# Substitutions in a minibinder against the 10 kDa chaperonin

Sequence of the target, the 10 kDa chaperonin: MFKPVNRHILIDVNRNEEDGVSSIILPEDYKPQQQKHSVVKVLNKSEDVKFDVLVGSKIVVDSSMIEEIVINNTIYNIILENYVVGVL

Starting sequence of the minibinder: MEELINFFRRRLIRVLARAKDPDLRQPVGWKLRFLYRLRNGELDLDEEFIRRRFRRIYNFIEAAEEQVANQ

This is the structural model for those sequences.
Amino acid sequence: MFKPVNRHILIDVNRNEEDGVSSIILPEDYKPQQQKHSVVKVLNKSEDVKFDVLVGSKIVVDSSMIEEIVINNTIYNIILENYVVGVL
Amino acid sequence: MEELINFFRRRLIRVLARAKDPDLRQPVGWKLRFLYRLRNGELDLDEEFIRRRFRRIYNFIEAAEEQVANQ
Repeated sequence: MFKPVNRHILIDVNRNEEDGVSSIILPEDYKPQQQKHSVVKVLNKSEDVKFDVLVGSKIVVDSSMIEEIVINNTIYNIILENYVVGVL
Repeated sequence: MEELINFFRRRLIRVLARAKDPDLRQPVGWKLRFLYRLRNGELDLDEEFIRRRFRRIYNFIEAAEEQVANQ
């Protein structure tokens, strides 16, 4: 199991459905229109995360600051604590 | 820094145009928004954070390009 360190939080992200026009070449000046915040579930957290949050709870995060780490075909989603804007 | 942002954006946009898997498309979109905010000066990040994030984005792009090539 991935154990985050250095103020990282391991999260389970909700999927957002996108339109499936996948063969279209997008312009290089494409501006993303994605939702700025996401509600995600805490799977694990670094011991040095300072705000009060429980594993299993839901948090609101800045989506653009979510990082994906691929290890042995497993995708982990992590975020630094300072990009959490709320606890649900 | 501008040149590397444009390099990542171009490759991510190409992936987004070809990707069928929503689990791939979503994090591509998140990275495009990060790069957009960074280029526009909307983020106050130190160089070590940016260097680490760029290394992770590069590794993600490599994996994403391989996935779309095999779909």

All structures and binding effects described here are computational predictions, not measurements.

## Round 1: I to R at position 13 and K to E at position 20

In the binder's first helix, I13 packs against target L26, E28 and Y30, while loop residue K20 makes no lasting contact. Replacing both is expected to hurt, and the starting design remains the parent sequence. The variant has no reliable docked structure. A charged arginine may suit this largely nonpolar contact poorly, but the two substitutions cannot be separated.

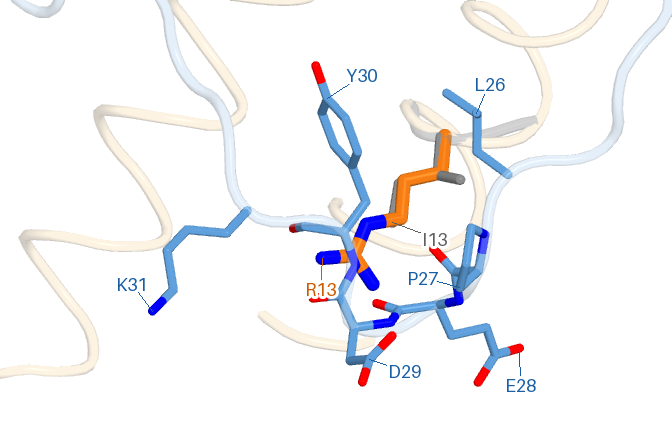
I to R at position 13, overlaid on the parent pose, with the old side chain gray, the new one orange and target residues, including L26, E28 and Y30, blue. In every panel, a dashed line is a polar contact in that particular model; the discussion ignores those that don't recur across predictions.

## Round 2: R to Q at position 33

Binder R33, in the second helix, rests against target P32, K36 and S64, close to the lysine's positive charge. With glutamine here, the design is predicted to bind more tightly and becomes the parent sequence. The new side chain keeps the P32 and S64 contacts and hydrogen-bonds to the backbone of target Q34. Relief of charge repulsion probably contributes, outweighing a lost salt bridge between binder R52 and target E67.

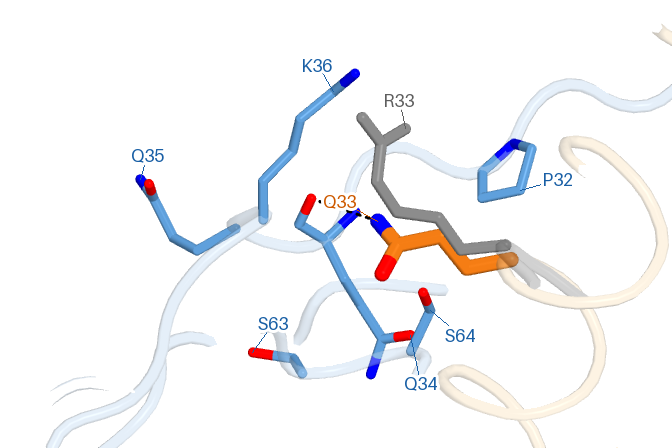
R to Q at position 33, with target P32, Q34, K36 and S64.

## Round 3: L to K at position 43

The binder's L43 lies in a loop, without a steady target contact. The lysine variant scores below the parent sequence and is dropped. K43 does form a salt bridge with target D62, a hydrogen bond to S64 and a contact with M65, but binder I13 loses its packing on target L26. The lysine may compete with binder R37, which already engages target D62 and S64.

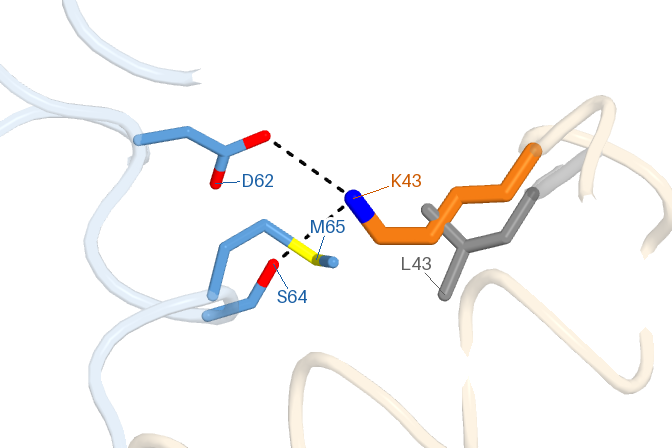
L to K at position 43, with target D62, S64 and M65.

## Round 4: E to Y at position 42

Binder E42, in the same loop, also has no regular partner on the target. Tyrosine brings a predicted loss, so glutamate stays. Y42 makes no steady contact either, leaving the result unexplained.

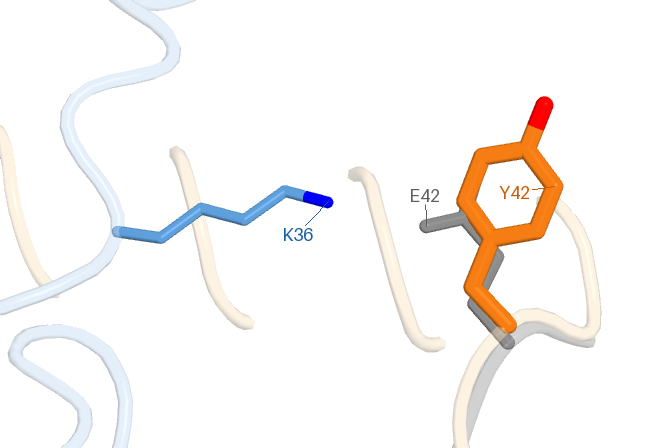
E to Y at position 42, with target K36.

## Round 5: N to G at position 59

In the binder's third helix, N59 has no persistent contact with the target. Glycine is expected to help and is carried forward. It only grazes target V70, but backbone hydrogen bonds appear elsewhere, joining binder A17 to target S23 and binder Q26 to target N14. Since glycine usually destabilizes helices, an indirect benefit from altered seating seems plausible.

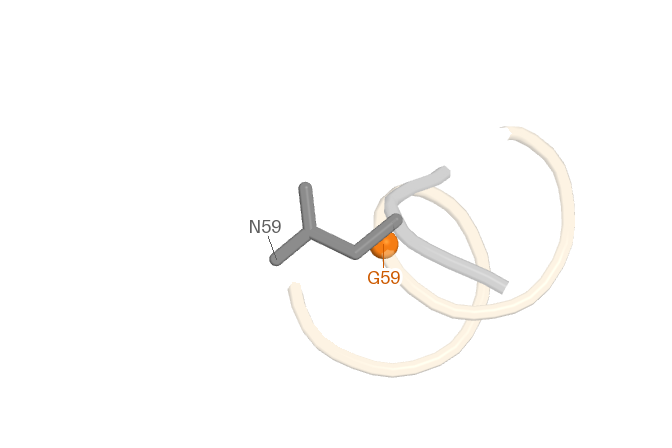
N to G at position 59, with no target residue near enough to draw.

## Round 6: R to E at position 37

From the second helix, binder R37 forms a salt bridge with target D62 and a hydrogen bond to S64. Reversing its charge gives a design predicted to bind more weakly, and the parent sequence stands. E37 holds no steady contact, and the binder docks differently. Glutamate would repel target D62, which likely disfavors the original arrangement.

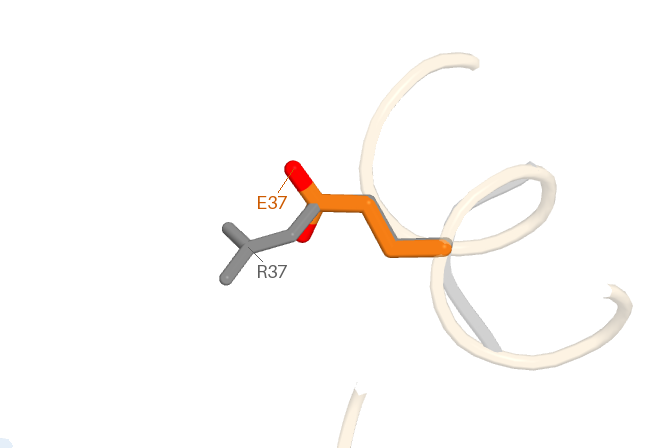
R to E at position 37, with the old binder overlaid on the new pose and no target residue near enough to draw.

## Round 7: P to M at position 27

Binder P27, early in the second helix, packs against target E68. Methionine yields a predicted gain and enters the parent sequence. M27 retains that contact and reaches target I75, suggesting that a longer nonpolar side chain covers this strand surface better. Other contacts shift too: binder R25 engages target S22, Q26 moves its hydrogen bond from target N14 to V13, and binder A17 loses its backbone bond.

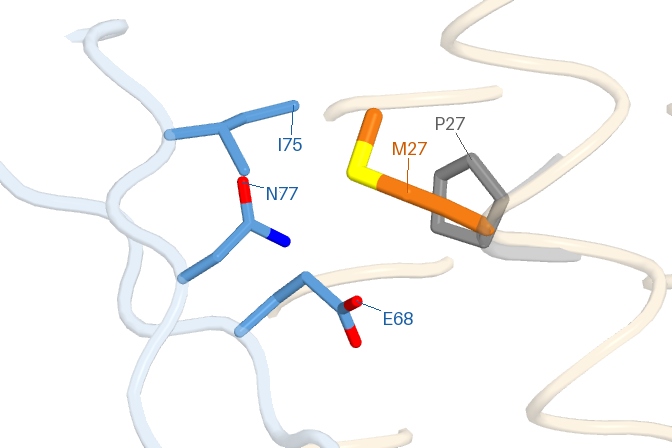
P to M at position 27, with target E68, I75 and N77.

## Round 8: Q to M at position 67

Near the end of the binder's third helix, Q67 makes no sustained target contact. The methionine variant scores far below the parent sequence and is discarded. No dependable complex is predicted, and the contacts offer no explanation.

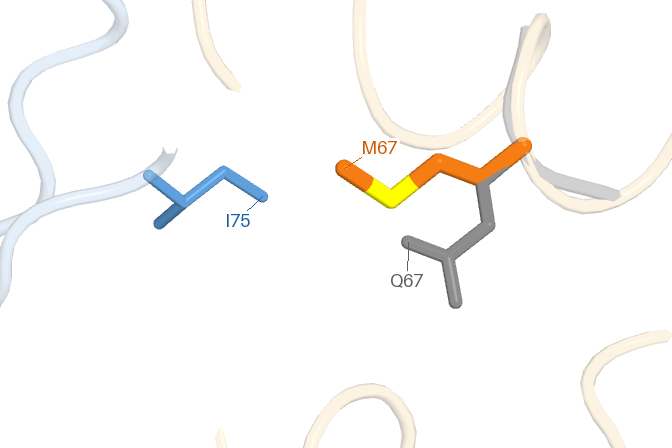
Q to M at position 67, overlaid on the parent pose, with target I75.

## Round 9: N to E at position 6 and D to S at position 23

Binder N6, in the first helix, has no steady partner, and D23, in the second, only brushes target N14. Together the substitutions are expected to help, and both are kept. E6 remains unengaged, whereas S23 packs against target R15 and binder A17 gains a contact with target L26. Some contacts disappear, including binder R9's hydrogen bond to target Y30. Improved packing may account for the gain, though neither substitution is tested alone.

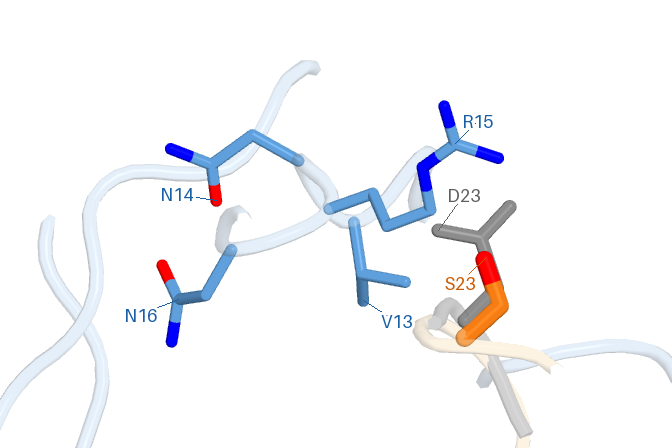
D to S at position 23, with target V13, N14, R15 and N16.

## Round 10: M to K at position 27

Binder M27 lies against target E68 and I75. With lysine in its place, the design is predicted to bind much more weakly, so methionine is retained. K27 makes only glancing contact with target V13, E68, I75 and N77. Despite the nearby glutamate, this site appears to favor nonpolar packing over a complementary charge.

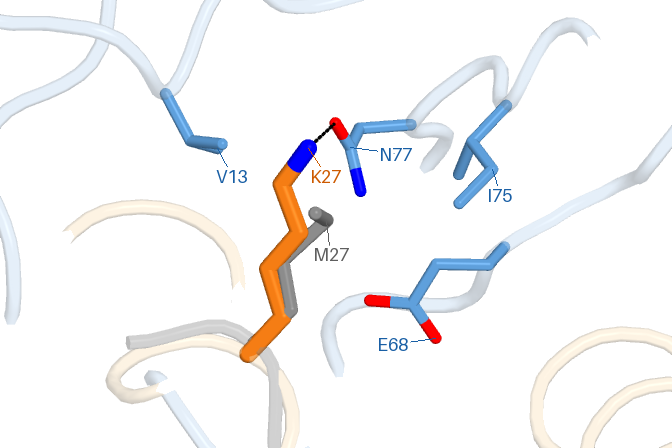
M to K at position 27, with target V13, E68, I75 and N77.

## Round 11: G to A at position 29 and F to L at position 60

In the binder, G29 of the second helix has no steady contact, while F60 of the third packs against target E68 and I75. The double variant scores above the parent sequence and replaces it. A29 now touches target Q33, and L60 keeps only E68. Binder R9 and R10 engage target P27, and binder R25 forms a salt bridge with target D19, although a few packing contacts are lost. Alanine may steady the helix and leucine may allow a different fit, but their individual contributions are unknown.

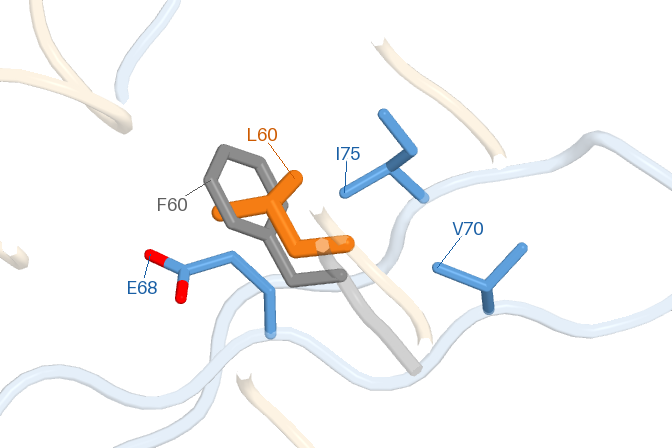
F to L at position 60, with target E68, V70 and I75.

## Round 12: M to E at position 27 and F to Y at position 34

Binder M27 now contacts target V13, E68 and I75, and F34, further along the same helix, packs against target S64 and M65. The pair produces a large predicted loss and is not adopted. Y34 preserves the phenylalanine's contacts. E27 hydrogen-bonds to target N77 but loses V13 and I75 and sits beside the like charge of E68. Given the lysine result, charge at position 27 is the likelier cause, although the tyrosine may contribute.

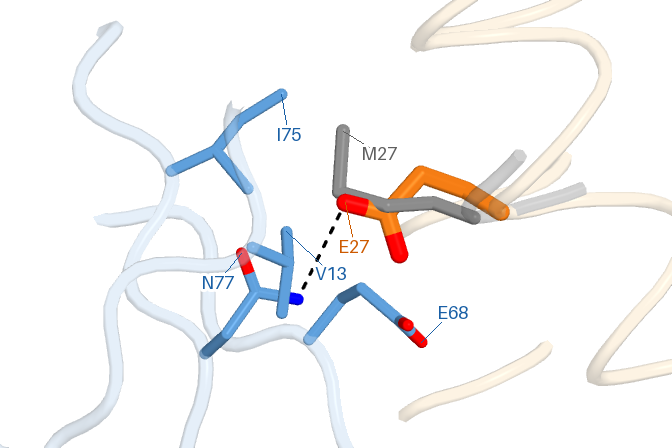
M to E at position 27, with target V13, E68, I75 and N77.

## Round 13: A to Y at position 17 and Y to F at position 36

Binder A17, in the first helix, lightly touches target S23, and Y36, in the second, rests on target P32. Predicted binding is essentially unchanged by the two substitutions, and the parent sequence is kept. Y17 spreads across target S23, I24 and I25, while F36 still meets P32. The extra packing apparently adds little, unless the substitutions offset each other.

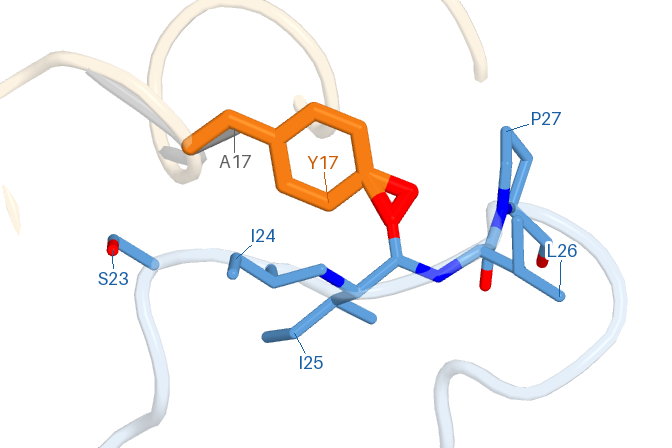
A to Y at position 17, with target S23, I24 and I25.

## Round 14: R to E at position 53

In the third helix, binder R53 packs against target M65 and E67, hydrogen-bonding to the backbone of the former and forming a salt bridge with the latter. Glutamate is expected to hurt severely and is rejected. The variant finds no convincing binding position, probably because an acid cannot donate that hydrogen bond and would repel target E67.

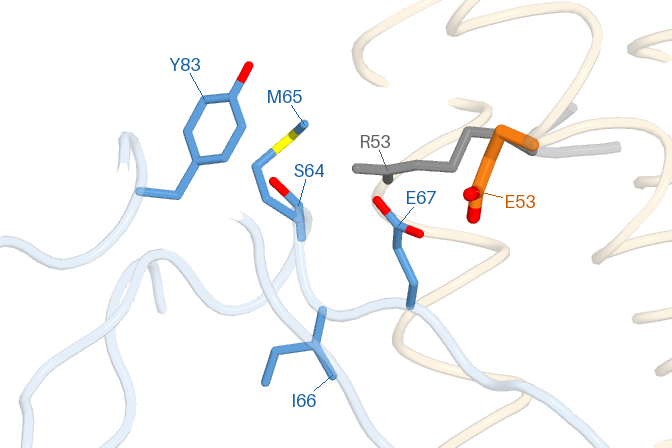
R to E at position 53, overlaid with target S64, M65, I66 and E67.

## Round 15: W to T at position 30 and R to T at position 53

Binder W30, in the second helix, packs against target V13, S63 and I66, while R53 holds target M65 and E67. With threonine at both sites, the design scores far below the parent sequence, which is retained. Its placement on the target is uncertain. Threonine is presumably too short to replace either the indole's packing or the arginine's reach, but the loss cannot be assigned to one site.

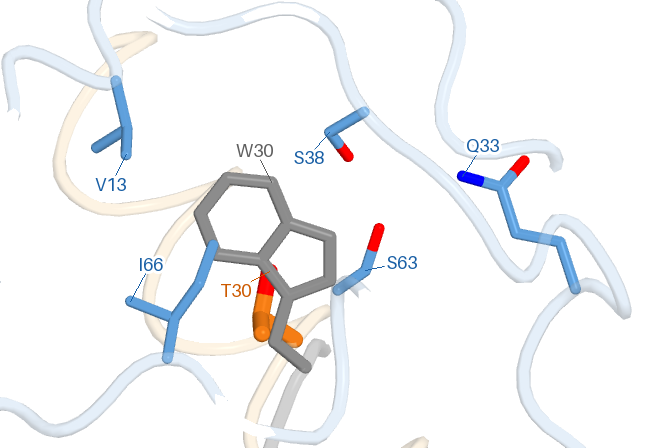
W to T at position 30, with target V13, S63 and I66.

## Round 16: A to M at position 17

Binder A17 has only its slight contact with target S23. Methionine scores about level with the parent sequence and is not carried forward. M17 makes no lasting contact, and together with the tyrosine result this suggests that bulk here offers little.

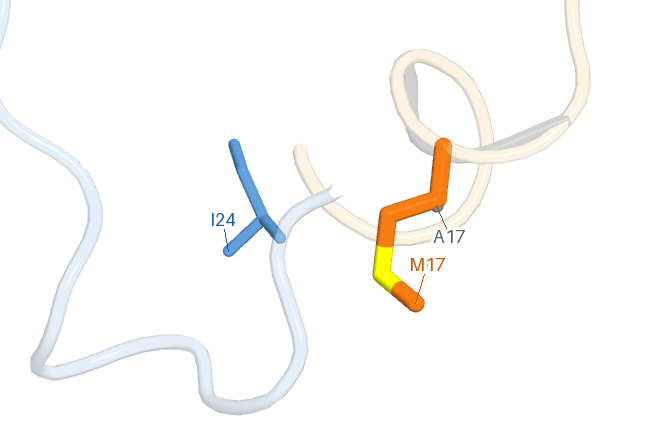
A to M at position 17, with target I24.

## The final design

The best design overall is the one from round 11: MEELIEFFRRRLIRVLARAKDPSLRQMVAWKLQFLYRLRNGELDLDEEFIRRRFRRIYGLIEAAEEQVANQ

It carries E6, S23, M27, A29, Q33, G59 and L60. It is predicted to bind much more tightly than the starting design, with a confidently modelled interface.

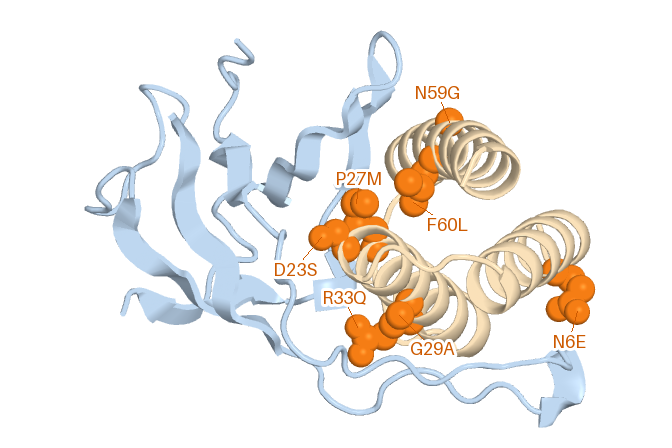
The final complex, with the target pale blue, the binder pale orange and side chains that differ from the start as orange spheres.

## What the predictions favor

The predictions favor a nonpolar core flanked by arginines. Binder M27 covers target V13, E68 and I75, and W30 meets target V13, S63 and I66. Binder F34, L45 and F49 gather around target M65, while I13, L16 and L32 pack against target Y30. Of these positions, only 27 is varied alone, so the case for the others rests mainly on modelled contacts.

Positive side chains suit binder positions 37 and 53, opposite target D62 and E67, and binder K31 and R56 add salt bridges to target E68 and E67, respectively. Near target K36, neutral glutamine is preferred to arginine at binder position 33.

The substitutions to avoid are acids at binder positions 37 and 53, a charge at 27, and probably shrinking 30 and 53 together. Added contacts alone do not ensure a predicted gain, and even binder positions with no steady contact, such as 42 and 67, can be costly to change.